# Reshaping an antibody interface with a Deinococcus DUF937 protein

The starting design is an antibody Fv that sits across helices and a short loop of a DUF937 domain-containing protein from Deinococcus. All structures and outcomes here are computed predictions, untested by experiment.

Target: MGLLDSLGQLLGNNSNILRILFMLLQQSGGLENLLSKLQRGNESTRHAVGSWVNTGPNAQISVPELESALGPETIDKVSGQTGMDRNELLTLVAQNLPQFIDQLTPDGSVNHNTHALVTQAQEKLDVPRL

Starting design: VH: QVQLVQSGAEVKKPGSSVKVSCKASGGTFSLYALSWVRQAPGQGLEWMGGINLILGRTNYAQKFQGRVTITADESTSTAYMELSSLRSEDTAVYYCARPVYSYYSPGLIWGQGTMVTVSS VL: DIQMTQSPSTLSASVGDRVTITCRASRDISSYLAWYQQKPGKAPKLLIYLASRLQSGVPSRFSGSGSGTEFTLTISSLQPDDFATYYCQQTYSPSRVTFGGGTKVEIK

Backbone model:
Amino acid sequence: MGLLDSLGQLLGNNSNILRILFMLLQQSGGLENLLSKLQRGNESTRHAVGSWVNTGPNAQISVPELESALGPETIDKVSGQTGMDRNELLTLVAQNLPQFIDQLTPDGSVNHNTHALVTQAQEKLDVPRL
Amino acid sequence: QVQLVQSGAEVKKPGSSVKVSCKASGGTFSLYALSWVRQAPGQGLEWMGGINLILGRTNYAQKFQGRVTITADESTSTAYMELSSLRSEDTAVYYCARPVYSYYSPGLIWGQGTMVTVSS
Amino acid sequence: DIQMTQSPSTLSASVGDRVTITCRASRDISSYLAWYQQKPGKAPKLLIYLASRLQSGVPSRFSGSGSGTEFTLTISSLQPDDFATYYCQQTYSPSRVTFGGGTKVEIK
């Protein structure tokens, strides 16, 4: 069982949600860049991101915090590619991003196995490439 | 490069229905979102509705609610628009259009159009 | 839905003229606006996206500007190939597409 199966179980076996999250990851420039954008957010956002990466319970992120941290460029790309309105996209991402990041960072870090699994998952989900 | 190829022209009688197809081809992208837009002779562009396969959702313009049905077949990358209870005012070119995936909040790329003529 | 109001509806001009077409949105749409050119019997062709960014292959005499609710398309020196109808489209809300009413650019 791979990353895709684990994420599917946690996200209710919704491949469309996974596609959106992997598109967000791609448009952010990869997991490290996504985490970096979030870490430059406010204290609440940095606390939330830390909880997702570290072991233990995951804190939530609000739509305004997520929007501020990601910035308009990333949001616009994913919104345009998916045909989702921005607020709808942000709501879905805010609800699912904690579990998604947690599963991508099981050891509390990003490593080359994470990169390989992300690429494989994106291919299996038919996520558009840049 | 992605192309949208539509079915051929149709001549219909009032009261009947028409179903126009739009096949996405070229490149590696699947059909994620697609809109239908019509244009009566000498008139402007009129959005009829669209389908979002990522959300599993259709949206229709109020004017067409109850008369238009938009569906898609993901296995063939083909979308369909069916307009029922046709009237002479439905004589128009019908376009499918989808977002350009490579741009921020991009415009649309368009199919070649399908002429539908409704006459007695 | 976001209403798009386009003016003028018809414009007469000569080759070499500077042509300006305006588009107003019923709400702030930031820079999320596209412009299309359409010739008779053809599908619309994207000219400008994000209010001011020129689509590949579009001549540099075309430019777009504006943000918020007011937008313009400018053709700096009209050419014979530019006699066509032009449409704006808000790209702010992808789920519900709306177009301006169109501007027909005719030879004077």

Binder residues carry H: or L: for the heavy or light chain, and target residues have no prefix. Numbering is sequential along each chain.

Both chains meet the target's G83–D85 loop. From CDR-H2, H:N52 hydrogen-bonds to the G83 backbone, H:L55 rests on M84, H:I54 lies against N16, I20 and T82, and H:R57 forms a salt bridge with E88. From the light chain, L:P94 and L:S95 meet D85, while L:Y32 spans D76 and R86. CDR-H3 follows the helix from E73 to Q81, and CDR-H1 reaches R19 and P128.

## Round 1: H:L55H and L:Y32K

In silico, H:L55H with L:Y32K should lower affinity, so the starting sequence remains the working design. The lysine makes a salt bridge with D76, but gives up the tyrosine's packing and brings positive charge near R86. The histidine leaves M84 and only grazes E88 and L92, and L:Y92 loses its backbone hydrogen bond to R86. Lost packing may outweigh the new charge pair.

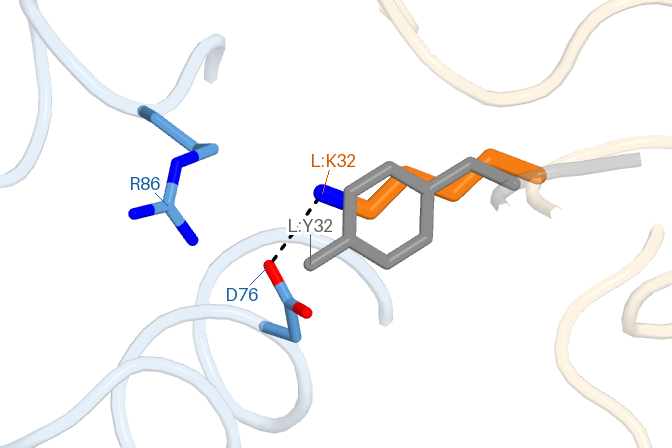
L:Y32K beside D76 and R86, with the old side chain gray, the new one orange and target residues blue. These views use one predicted model apiece and draw its polar contacts as dashes; some don't hold up in repeat predictions, and the text doesn't count them.

## Round 2: L:Y32R and L:P94F

The variant with L:Y32R and L:P94F gains predicted affinity and becomes the working design. Like lysine, arginine pairs with D76 and sits near the positive R86, but it also keeps packing against R86. The phenylalanine covers G80 and G83, and its backbone hydrogen-bonds to D85. Glycines leave the main chain exposed, which plausibly suits a flat ring. Either replacement could supply the gain, which comes despite H:F29 leaving P128 and L:Y92 losing its bond to R86.

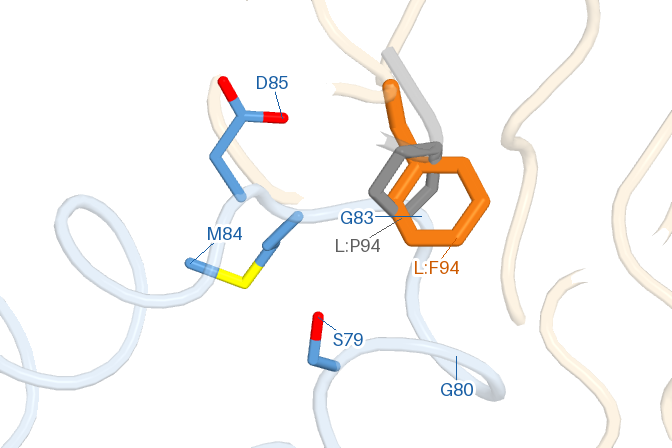
L:P94F beside S79, G80, G83, M84 and D85.

## Round 3: H:N52D and H:R57I

Put simply, H:N52D with H:R57I is expected to make the binder hold far less tightly, and both are dropped. In the working design, H:N52 hydrogen-bonds to the backbone of T82 and G83, and H:R57 pairs with E88. The variant cannot be placed reliably, but removing a positive charge and adding a negative one near D85 and E88 is probably unfavorable.

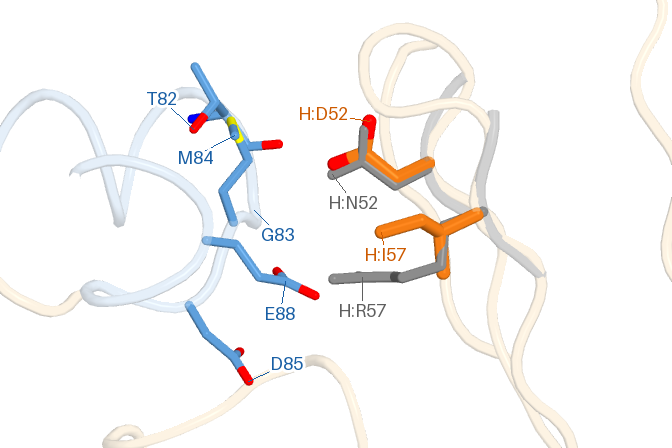
H:N52D and H:R57I laid onto the earlier pose, with T82, G83, M84, D85 and E88.

## Round 4: H:R57L and H:Y101K

Here's what H:R57L and H:Y101K do together: they sharply lower predicted affinity, so neither is kept. Leucine cannot make the E88 salt bridge, and lysine replaces a ring that rested on Q81. With no dependable structure for the variant, either loss could be responsible.

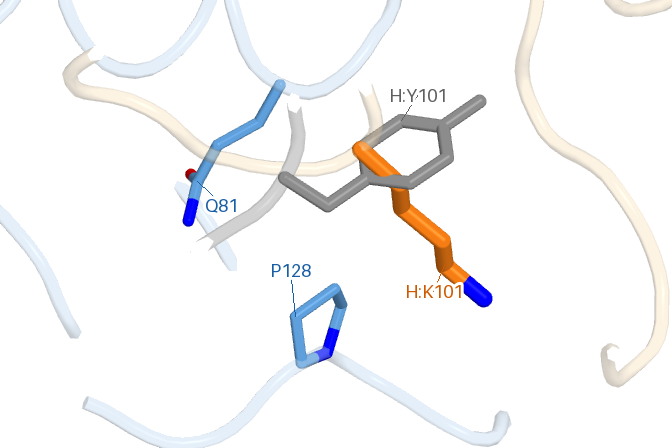
H:Y101K with Q81 and P128.

## Round 5: H:R57L and L:S95G

By computation, H:R57L with L:S95G should greatly reduce affinity, and the working design stands. The pair removes both the charge facing E88 and the hydroxyl that bonds to D85, and no clear binding mode emerges. Every variant lacking H:R57 has fared badly, which implicates the salt bridge without isolating it.

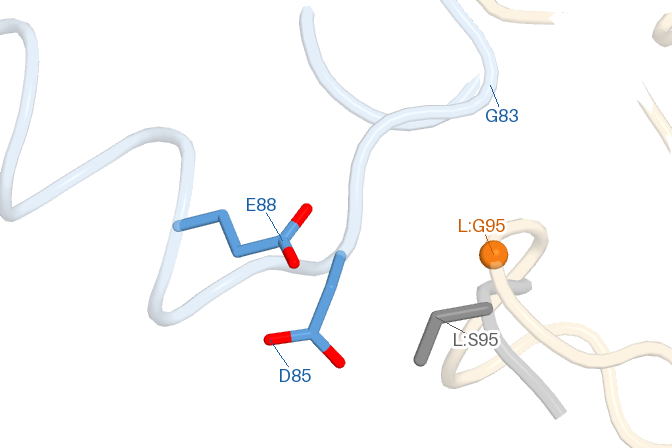
L:S95G with G83, D85 and E88.

## Round 6: H:P99S and L:Y92P

The H:P99S and L:Y92P variant suffers a large loss of modelled affinity and is set aside. H:P99 only brushes G80 and G83, and L:Y92 scarcely reaches D85, so direct contacts explain little. The variant's placement is uncertain, but removing one proline and introducing another could reshape both CDR3 loops.

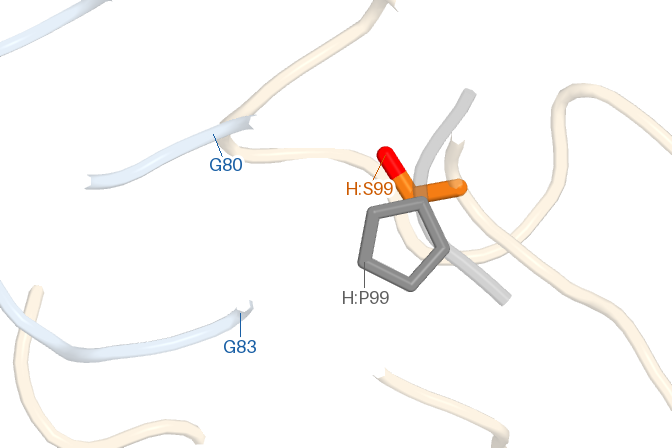
H:P99S laid onto the earlier pose, near G80 and G83.

## Round 7: H:L55Y

In short, H:L55Y is predicted to loosen binding, so leucine stays. Leucine lies against M84 and E88, whereas tyrosine reaches L92 instead. New contacts form with T82, G80 and L130, but H:N52 loses its bond to G83 and H:I54 comes off T82. Histidine also left M84, suggesting that rings fit this spot less well than leucine.

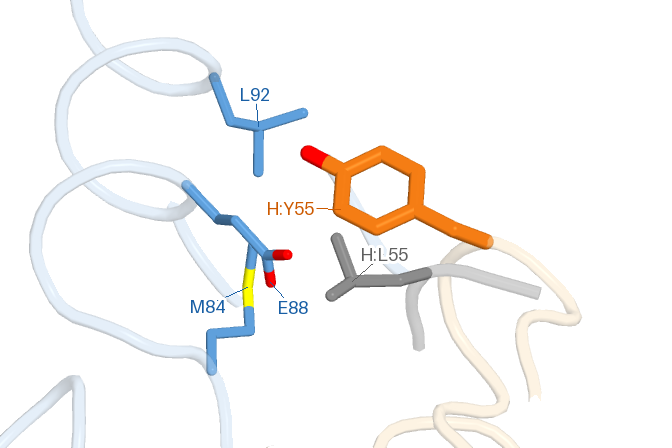
H:L55Y with M84, E88 and L92.

## Round 8: H:Y104F and L:F94S

The computed effect of H:Y104F with L:F94S is a steep fall in affinity, and both are discarded. H:Y104, which leans on D76 and K77, loses only a hydroxyl, while L:F94 loses the whole ring covering G80 and G83. The latter seems the likelier cause, though there is no trustworthy pose to confirm it.

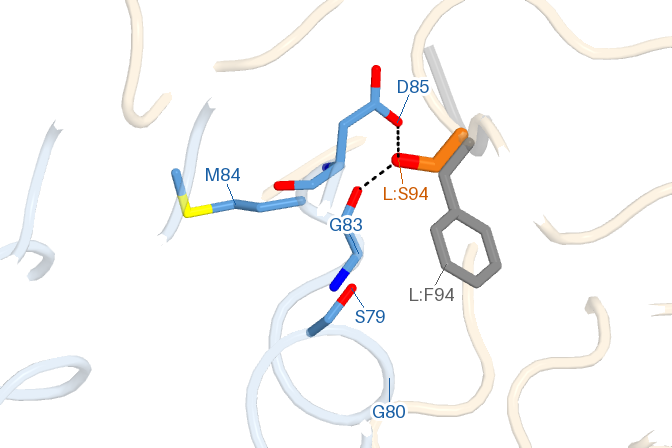
L:F94S with S79, G80, G83, M84 and D85.

## Round 9: H:P99T

In silico, H:P99T alone should lower affinity severely, so proline is retained. Its slight contact with G80 and G83 hardly explains why the variant finds no convincing fit. Because proline restricts the backbone, it may hold the base of CDR-H3 in shape, which would also agree with round 6.

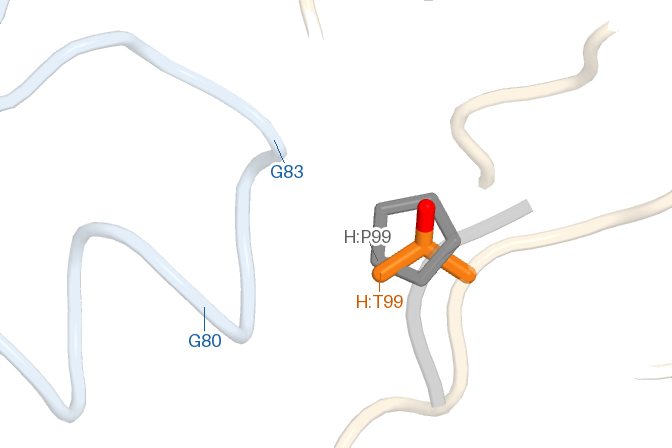
H:P99T near G80 and G83.

## Round 10: H:Y101H and L:S95I

The variant carrying H:Y101H and L:S95I is predicted to lose much of its affinity and is not adopted. Histidine offers Q81 a smaller ring, and isoleucine puts a bulky hydrocarbon where serine bonded to D85. The new contacts are unresolved, but as in round 5, losing that hydroxyl is a reasonable suspect.

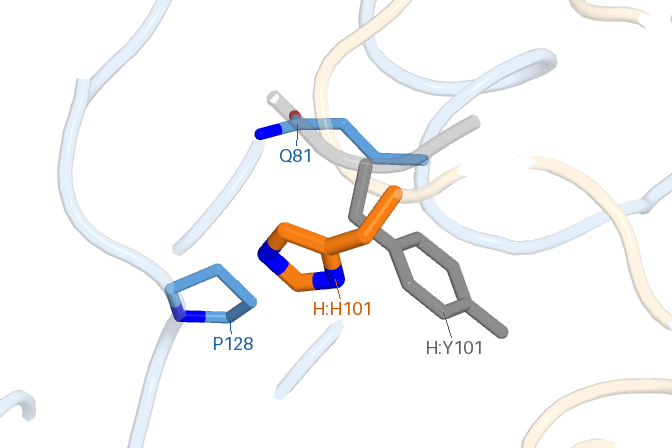
H:Y101H with Q81 and P128.

## Round 11: L:R32I and L:S93G

Put simply, L:R32I with L:S93G should leave the modelled binder far less tightly attached, and neither carries forward. Isoleucine cannot pair with D76, and glycine lacks the hydroxyl with which L:S93 bonds to D85. Stripping partners from both aspartates may be why the variant has no well-defined position.

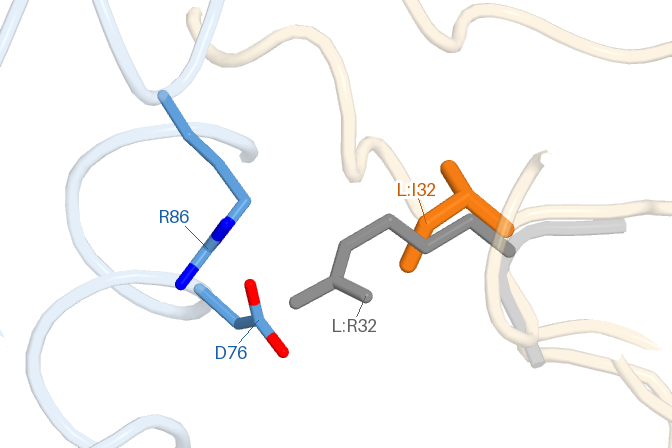
L:R32I laid onto the earlier pose, with D76 and R86.

## Round 12: H:Y101W and L:F94S

Here's what H:Y101W and L:F94S do: they cut predicted affinity heavily, leaving the working design unchanged. Tryptophan adds bulk at Q81, and serine again removes the ring over the glycines. No reliable complex results. A second large loss involving L:F94S points toward that ring, although each came with another replacement.

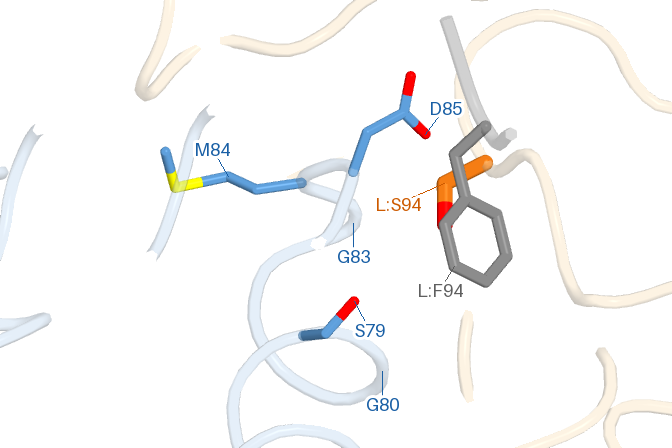
L:F94S beside S79, G80 and the G83–D85 loop.

## Round 13: H:I54Y

According to the calculation, H:I54Y should weaken binding greatly, so isoleucine stays. It nestles among N16 and I20 on one side and T82 and M84 on the other. Tyrosine is probably too large for this space, though the variant's geometry is too uncertain to show a clash.

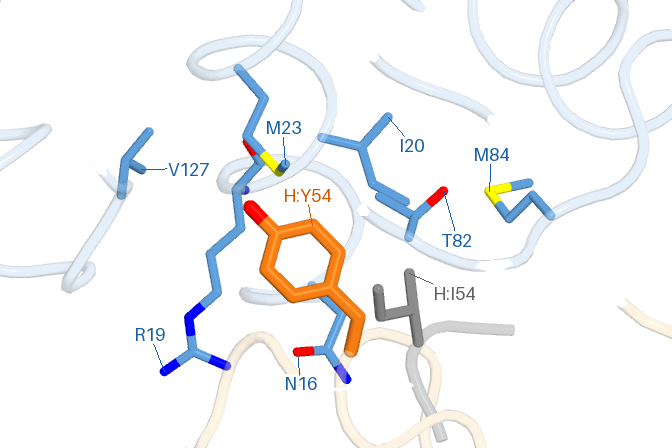
H:I54Y among N16, R19, I20, M23, T82, M84 and V127.

## Round 14: H:Y101S and H:Y104R

The H:Y101S and H:Y104R variant keeps about the same predicted affinity and does not displace the working design. Serine trades packing on Q81 for a backbone hydrogen bond to it and contact with P128. Arginine leaves D76 and K77 without finding a steady partner. CDR-H1 gains packing on N16, I20 and Q81, while CDR-H2 loses contacts with T82 and G83. Neither tyrosine appears indispensable, which strengthens the suspicion against the replacements paired with them earlier.

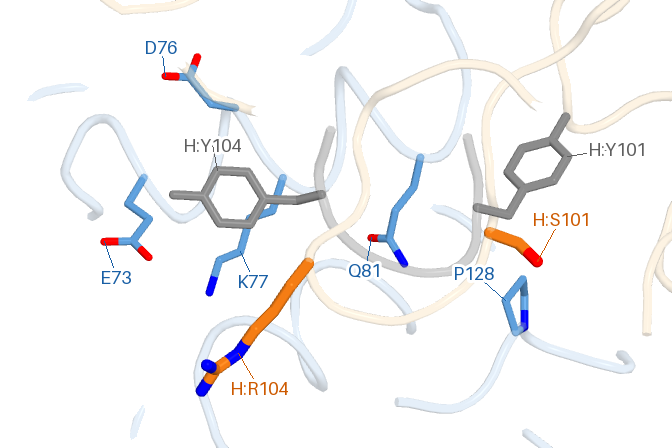
H:Y101S and H:Y104R with E73, D76, K77, Q81 and P128.

## Round 15: H:N52S and H:V100T

In short, H:N52S with H:V100T is expected to tighten binding, and both enter the working design. Serine keeps the bond to the T82 backbone but not to G83, and threonine grazes Q81 where valine grazed G80.

More telling, the whole pose shifts. H:T28 now bonds to the D126 backbone, H:S30 bonds to R19, and H:L31 meets V127, while some packing on E88, K77 and G83 is lost. Closer engagement of CDR-H1 may explain the gain, but neither replacement can be credited alone.

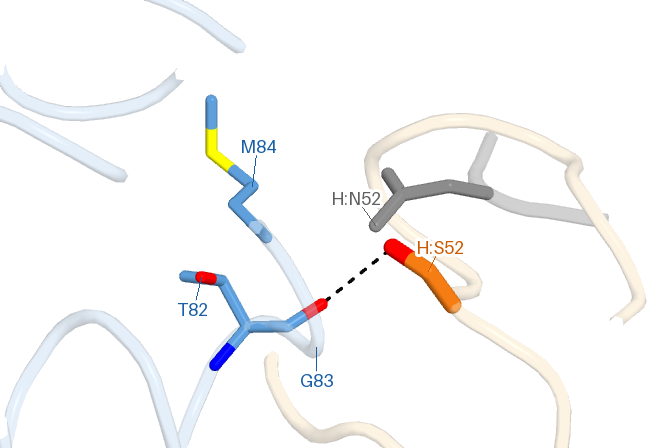
H:N52S with T82, G83 and M84.

## Round 16: H:Y101E

Here's what H:Y101E does: it raises predicted affinity by a large margin, and it is carried forward. In the shifted pose, tyrosine packed against K77 and Q81 and made backbone hydrogen bonds to Q27 and Q81. With glutamate, the backbone bonds to Q26 and Q27. H:L55 gains G83, while H:L31 leaves P128 and H:P106 leaves K77.

A flexible, acidic side chain may suit this polar patch near K77. No salt bridge appears, however, and the contacts do not fully explain so large a gain.

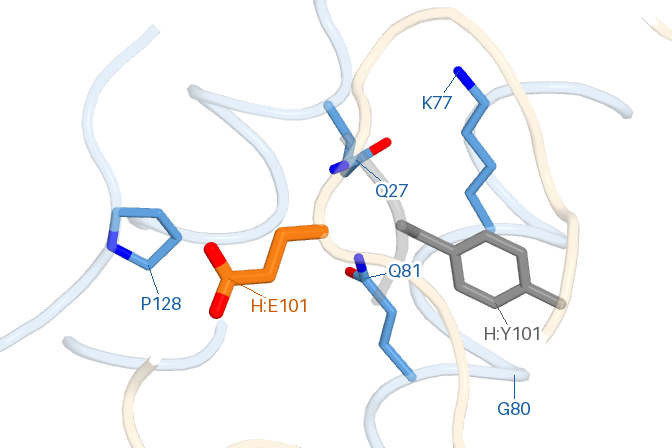
H:Y101E with Q27, K77, G80, Q81 and P128.

## Round 17: L:F94Y

In silico, L:F94Y should leave affinity about unchanged, and phenylalanine stays. Both rings lie against D76, S79 and G80, and the tyrosine variant adds a backbone hydrogen bond to D85 without evident benefit. The ring itself seems to be what counts.

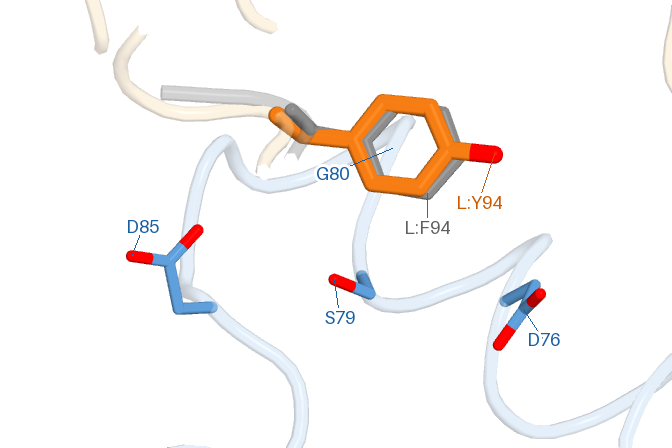
L:F94Y with D76, S79, G80 and D85.

## The final design and what the target wants

The best design is that of round 16, combining L:Y32R, L:P94F, H:N52S, H:V100T and H:Y101E. It is predicted to bind far better than the start, with a confidently modelled interface.

Final design: VH: QVQLVQSGAEVKKPGSSVKVSCKASGGTFSLYALSWVRQAPGQGLEWMGGISLILGRTNYAQKFQGRVTITADESTSTAYMELSSLRSEDTAVYYCARPTESYYSPGLIWGQGTMVTVSS VL: DIQMTQSPSTLSASVGDRVTITCRASRDISSRLAWYQQKPGKAPKLLIYLASRLQSGVPSRFSGSGSGTEFTLTISSLQPDDFATYYCQQTYSFSRVTFGGGTKVEIK

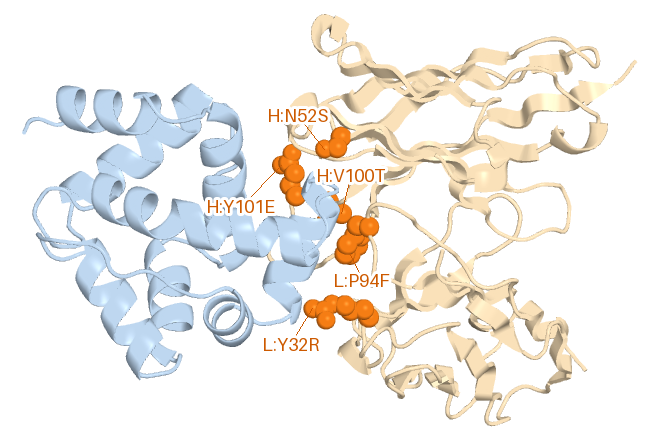
The final complex, with the target pale blue, the binder pale orange and side chains that differ from the start as orange spheres.

The predictions favor positive or hydrogen-bonding partners for the target's acidic residues: H:R57 for E88, L:R32 for D76 and L:S95 for D85. Hydrophobic or glycine replacements there accompany large losses, though always in pairs of edits. The final model also has L:Y49 and L:R53 on E73, CDR-H1 on R19, M23, D126 and V127, and H:Y103 on Q27–G29, none of them varied.

For packing, the predictions favor aliphatic side chains over rings at H:54 and H:55, and phenylalanine or tyrosine at L:94, over G80. Proline is worth keeping at H:99, probably for loop shape. Small polar residues at H:52 and H:100 are favored as a pair, and on that background glutamate at H:101 gives the clearest predicted gain from a single replacement.